# Nanobody variants against a bacterial cupin type-2 domain-containing protein

The target is a bacterial cupin type-2 domain-containing protein.

Target sequence: MNKYLKNSQTFESSCIPKTVNASIAVLSPKKDKDFIVRKVTLAIDGSMPNHINEIQHQQYVLKGEAKVIVGDEEYHAKAGDFIYIPAGVAHKYDACYGSEYEFLCMITTKEDKISML

Starting nanobody sequence: QVQLVETGGGLVQPGGSLRLSCTASGFFSLNATENWVRQAPGKGLEWLSSILTLYGDKTYADSVKGRFTISRDNAKNTLYLQMNSLQPDDTAVYFCARSRDRSKPGELAYWGQGTQVTVSS

This is the structural model for those sequences.
Amino acid sequence: MNKYLKNSQTFESSCIPKTVNASIAVLSPKKDKDFIVRKVTLAIDGSMPNHINEIQHQQYVLKGEAKVIVGDEEYHAKAGDFIYIPAGVAHKYDACYGSEYEFLCMITTKEDKISML
Amino acid sequence: QVQLVETGGGLVQPGGSLRLSCTASGFFSLNATENWVRQAPGKGLEWLSSILTLYGDKTYADSVKGRFTISRDNAKNTLYLQMNSLQPDDTAVYFCARSRDRSKPGELAYWGQGTQVTVSS
């Protein structure tokens, strides 16, 4: 077991409430007081309905493709893309292109209130 | 607005078991610390157990270790407390409570109304 380096596949995933086949694994150590880095995976045809987060989210796409709507803008997101979601801006994801969609999601340690629309 | 609602309280004989549930309405959070706290008649608040949402790490007060189990169903966004081997001293109002900021886990900002547990001898 490496002290500082761990493969992200070794982290436990949990289902995300109110989604279709979306899961999340927390990669950050629980004692870190500044950042939370999470790996989010939508299975093929998985989705996250339109929702609002109270804090900003910064995301980097690791693999696959998805339709991503942020505010009024629709994007075809793919591996290598970076997505900035301002606090309070509605967004949704749909892994509708025949692949999984997987991204890193980075937030501060402040409570992130999630409201479904 | 967030409302935390406890259910599952009631009257139980000594040695019995109860399972409490806590549900949230309005919004939810994936980066909070969730807790069970109780208040016996005429006494102050006693912290019982915590779970870190998504991490799953659990801690317990010595007074309930081995008898009480905290758990969470992430898909249903529901917090549980399984209470076994109940005794009259466990008679209290039981609250679920949640931190506002994970970096400040001792600051419980959201509280339910509480559910009464009575263990009659």

All structures and effects on binding are computed, and none has been tested experimentally.

## 1. D101→I

The first candidate carries D101→I in CDR3 and is predicted to bind less well than the starting nanobody, the initial reference. D101 grazes target T109, K110 and E111, whereas the mutant cannot be placed reliably on the target. A hydrophobic side chain probably suits this polar loop poorly.

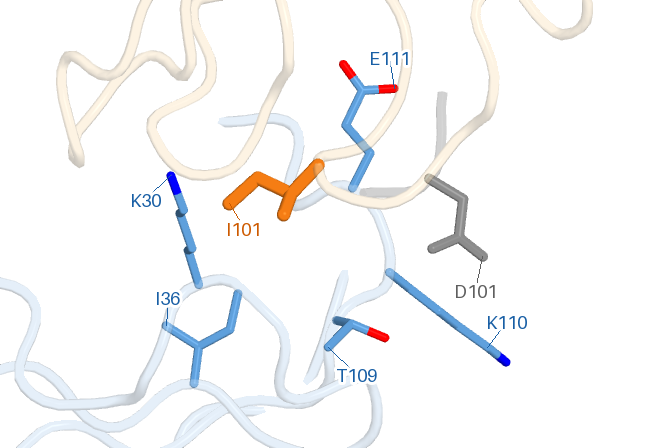
D101→I, overlaid on the reference pose, with the old side chain in gray, the new in orange and target residues, including T109, K110 and E111, in blue. Throughout, dashed lines are the polar contacts of just the one model drawn; the text counts only contacts that most of the models share.

## 2. N31→S

In CDR1, N31→S is predicted to be harmless. Asparagine rests against target I36, which the shorter serine only brushes. A smaller polar residue apparently suffices in this background, but it offers no advantage, and the reference keeps N31.

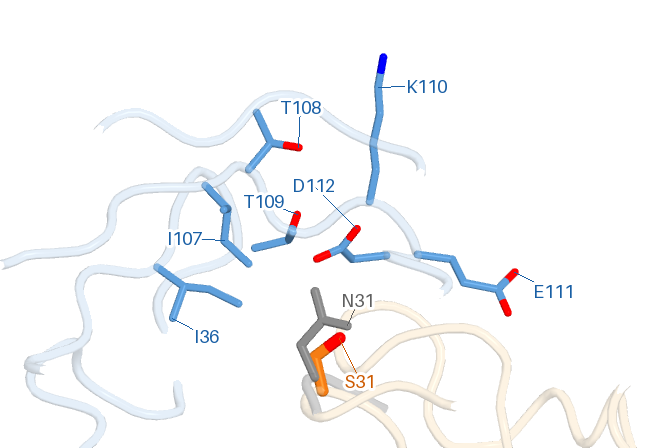
N31→S with target I36 and the stretch from I107 to D112.

## 3. L30→W

Predicted affinity falls with L30→W. This CDR1 leucine lies against target P17 and I114, and with tryptophan the binding mode becomes uncertain. Since both side chains are hydrophobic, the likely difficulty is the bulk of the indole ring.

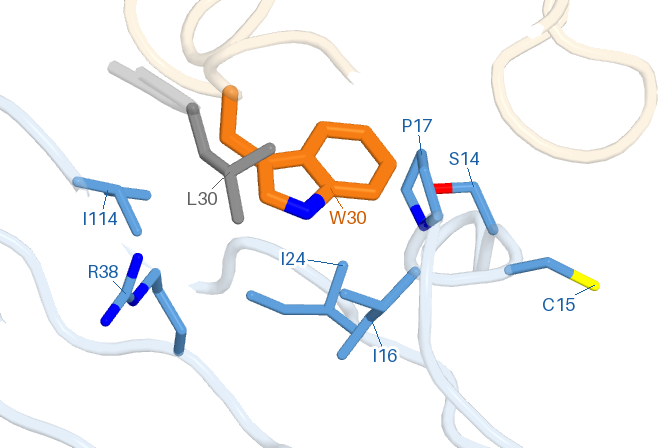
L30→W among target residues including I16, P17, I24 and I114.

## 4. R98→I

The CDR3 mutation R98→I is expected to reduce affinity. R98 has no consistent target partner in this reference, and the candidate yields no dependable complex, so the contacts do not explain the loss.

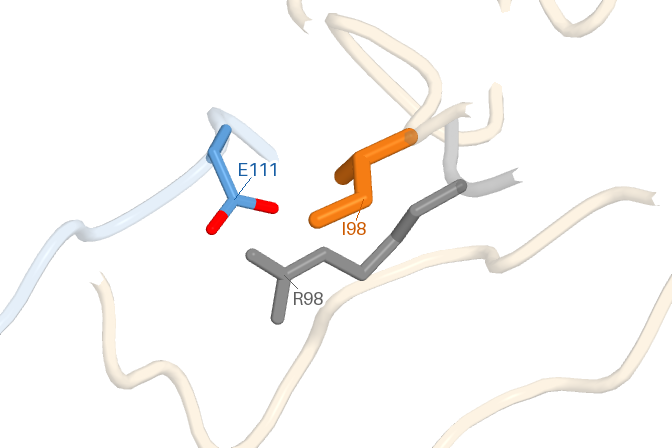
R98→I shown with target E111.

## 5. T33→I

T33→I in CDR1 is predicted to be helpful, and this candidate becomes the reference. Neither side chain steadily touches the target, but contacts shift elsewhere. Binder R98 gains a salt bridge to target E111, binder D101 gains a hydrogen bond to target T109, and binder L30 exchanges target P17 for I24. Isoleucine retains threonine's branching while adding hydrophobic bulk, which may settle the binding loops from within.

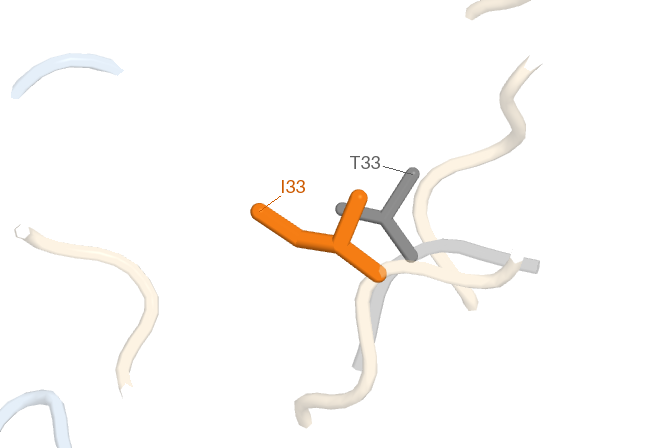
T33→I, with no target residue close enough to be drawn.

## 6. F28→V

With F28→V, predicted affinity falls sharply. In the reference, this CDR1 phenylalanine nestles against target P17, K18, I114 and M116, while its backbone hydrogen-bonds to that of I114. The valine candidate has no well-defined placement, plausibly because its short side chain cannot span this largely nonpolar patch.

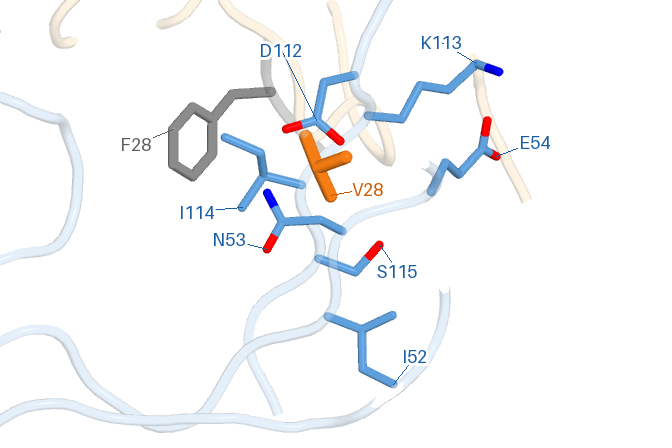
F28→V, overlaid on the reference pose, with target residues including K113, I114 and S115.

## 7. S29→D

S29→D, also in CDR1, is predicted to impair binding. Serine sits against target E111 and hydrogen-bonds to the backbone of target D112. The mutant's contacts cannot be assigned with confidence, but repulsion is a reasonable inference when a carboxylate is introduced beside two acidic residues.

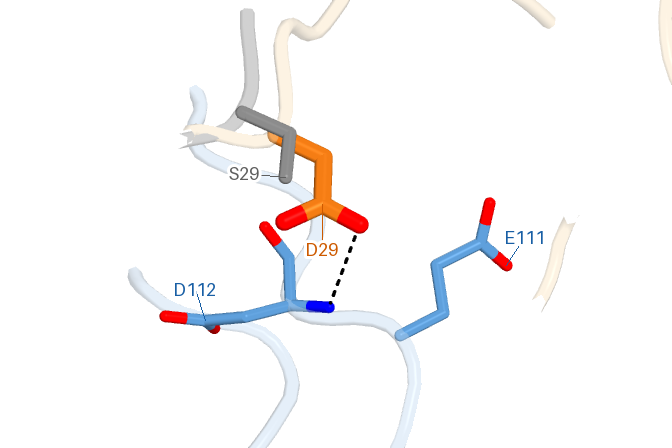
S29→D beside target E111 and D112.

## 8. K58→I

Predicted affinity is essentially unchanged by K58→I in CDR2. Neither lysine nor isoleucine maintains contact with the target, which suggests that the charge here matters little to the interface. The reference retains K58.

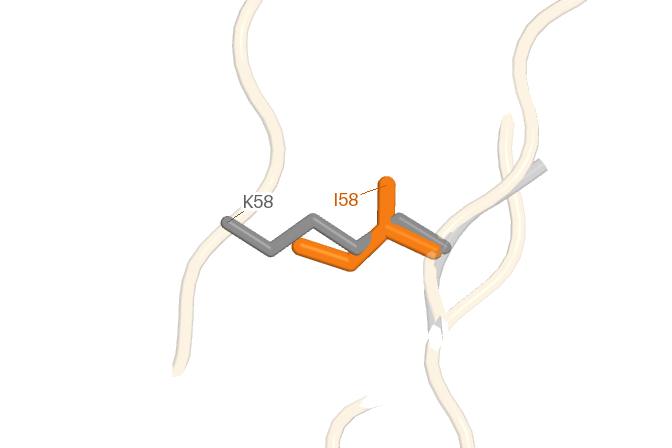
K58→I, with no target residue within drawing range.

## 9. Y55→P

The CDR2 mutation Y55→P is predicted to be harmless, though it is not carried forward. Tyrosine leans on target V26 and K30 and hydrogen-bonds to the backbone of S28, whereas proline only skims target E12 and K30. Binder L30 and L54 both lose contact with target I24, while binder S103 gains contact with target T109. Either this new contact compensates, or the lost ones contribute little.

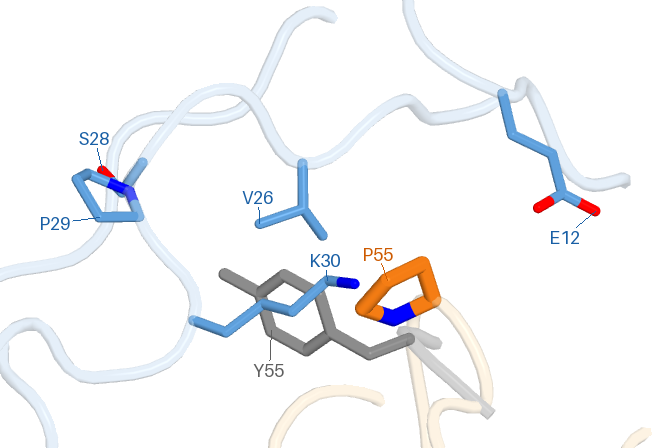
Y55→P with target E12, V26, S28, P29 and K30.

## 10. S99→P

S99→P in CDR3 is expected to enhance affinity greatly, making this candidate the new reference. Serine and proline alike make only glancing contact with target E111. Elsewhere, binder N31 gains packing against target I36, and binder L30 loses it against target I24. These shifts hardly explain so large an effect. Proline restricts backbone rotation and may hold CDR3 in a shape suited to the target.

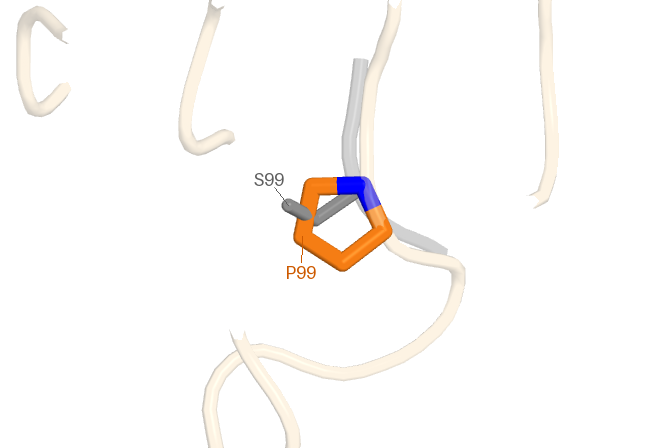
S99→P, with no target residue near enough to appear.

## 11. G26→P

G26→P in CDR1 is predicted to be harmful. The glycine backbone hydrogen-bonds to target S115, while proline keeps no regular contact with the target. Its ring removes the amide hydrogen and excludes many conformations open to glycine, either of which could cost this bond.

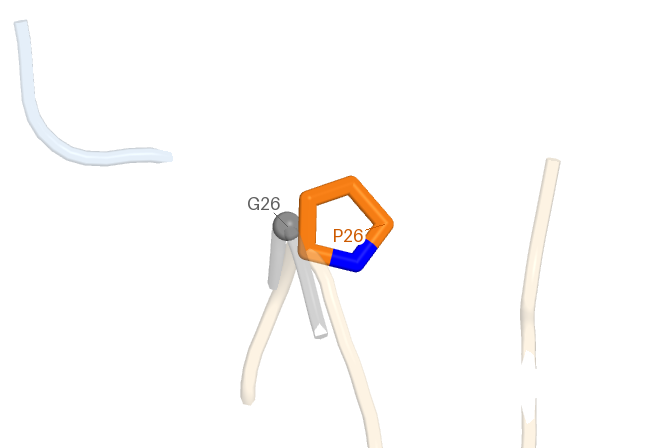
G26→P, with the target too distant to be drawn.

## 12. N31→K

Predicted affinity falls steeply with N31→K. In the current reference, N31 fits against target I36, I107 and E111 and hydrogen-bonds to the backbones of target K110 and D112. No convincing complex emerges with lysine. Given the earlier tolerance of serine, the site seems to accept compact polar residues but not a long, charged one.

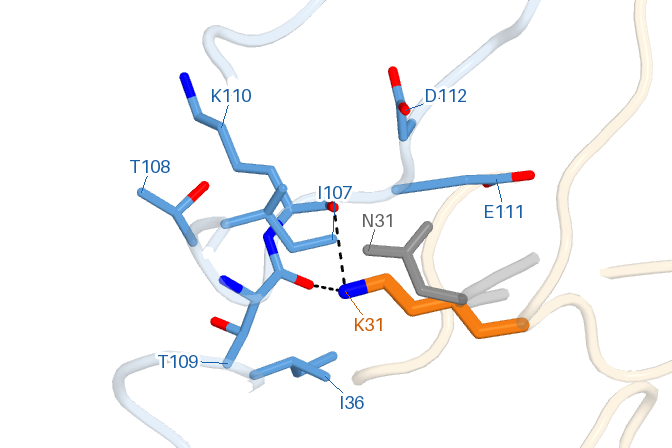
N31→K with target residues including I36, I107, K110, E111 and D112.

## 13. G106→R

In CDR3, G106→R is expected to leave affinity much as it is. Neither residue consistently reaches the target, so there is presumably room for arginine away from the interface. The reference keeps glycine.

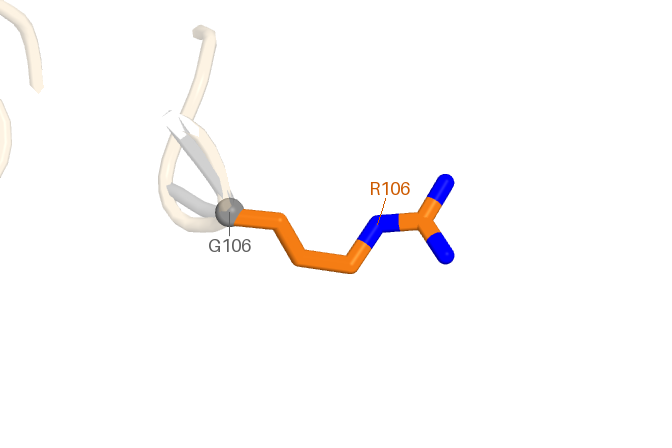
G106→R, with no target residue close enough to show.

## 14. F28→Q

F28→Q is predicted to impair binding severely. Phenylalanine covers target P17, K18, I114 and M116, whereas glutamine leaves the nanobody without a reliable orientation. Neither small, nonpolar valine nor longer, polar glutamine replaces it, suggesting that the patch needs both size and hydrophobicity.

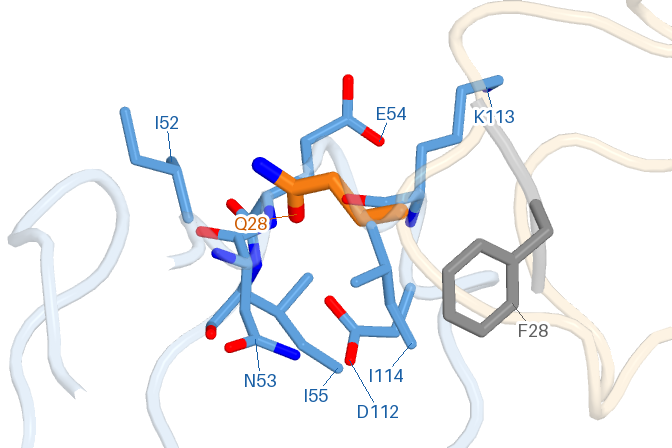
F28→Q, overlaid on the reference pose, with target residues including D112, K113 and I114.

## 15. L52→D

Predicted affinity rises with L52→D in CDR2, and the mutation joins the reference. Leucine makes marginal contact with target K30. Aspartate has no steady partner, so a salt bridge cannot be credited, although a negative charge may suit the lysine's neighborhood. The benefit may be indirect: binder S29 gains a hydrogen bond to target E111, and binder L54 settles against target I36 as binder N31 and R102 leave it.

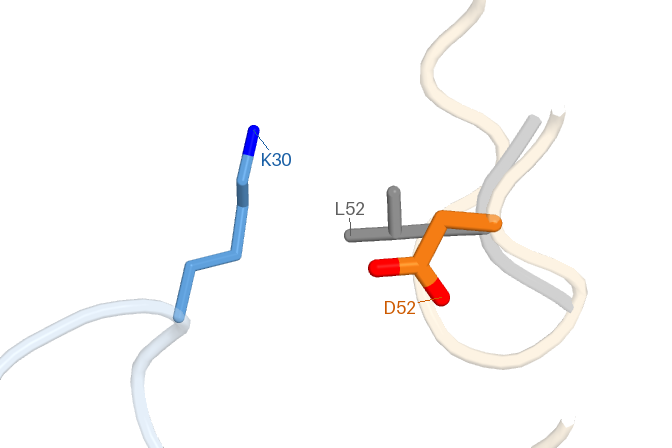
L52→D shown with target K30.

## 16. P99→S

The reversion P99→S is expected to reduce affinity, so proline stays. Both residues merely brush target E111, but with serine, binder S29 loses its hydrogen bond to that glutamate, while binder S103 gains contact with target T109. This fits the inference that proline helps by organizing the loops.

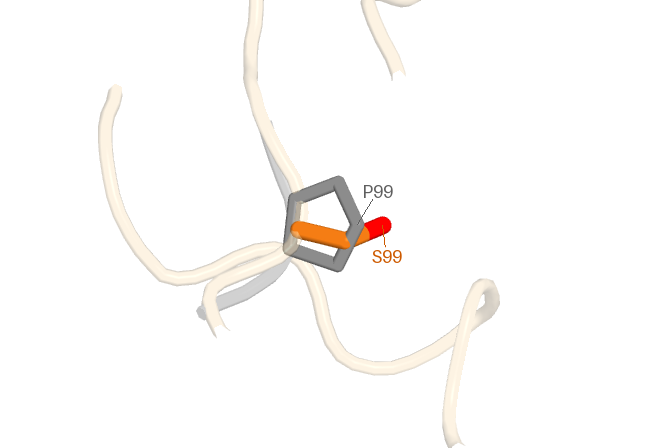
P99→S, with no target residue in drawing range.

## 17. F27→L

F27→L in CDR1 is predicted to be very harmful. Leucine still lies against target K113, as phenylalanine does, and binder V2 joins it there. However, the backbone hydrogen bond between binder G26 and target S115 disappears. The aromatic ring may position the neighboring backbone in a way that leucine cannot.

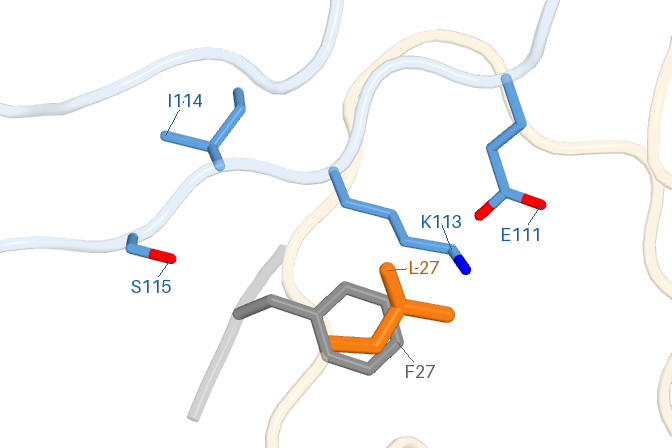
F27→L with target E111, K113, I114 and S115.

## The best design and what the target favors

The best design combines T33→I, L52→D and S99→P. Its interface is modeled with confidence, and it is predicted to bind far better than the starting nanobody.

Final sequence: QVQLVETGGGLVQPGGSLRLSCTASGFFSLNAIENWVRQAPGKGLEWLSSIDTLYGDKTYADSVKGRFTISRDNAKNTLYLQMNSLQPDDTAVYFCARPRDRSKPGELAYWGQGTQVTVSS

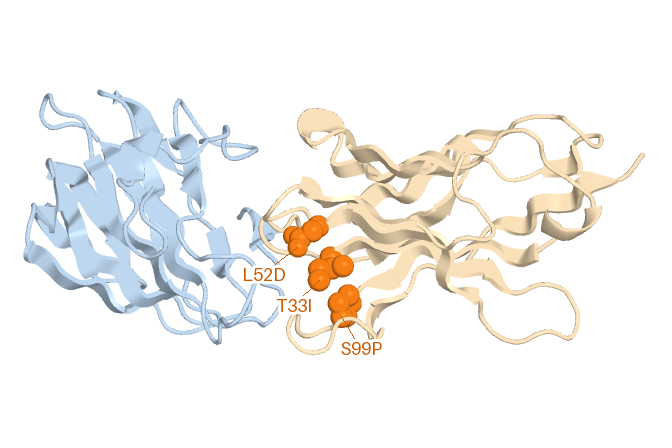
The final complex, with the target in pale blue, the binder in pale orange and the side chains from T33→I, L52→D and S99→P as orange spheres.

The predictions favor an interface led by CDR1. Binder F28 supplies a large aromatic side chain for target P17, K18, I114 and M116, and binder L30 a medium aliphatic one for target I16, I24 and I114. Phenylalanine is preferred at binder position 27, against target K113, and glycine at position 26, whose backbone bonds to target S115.

The target loop from T109 to D112 calls for polar partners. The binder's compact S29 and N31 hydrogen-bond to its backbone, while binder D101 bonds to target T109 and binder R98 pairs with target E111. Binder I33, D52 and P99 are favored despite little direct contact, perhaps because they shape the loops. Binder positions 55, 58 and 106 each tolerate the one substitution tried.

The predictions argue against shrinking the binder's F27 or F28, enlarging L30 to tryptophan, or introducing proline at 26, aspartate at 29, lysine at 31 or isoleucine at 98 or 101. They favor well-fitted hydrophobic side chains on the patch around target I114, with hydrogen bonds and a complementary charge along the loop around target E111.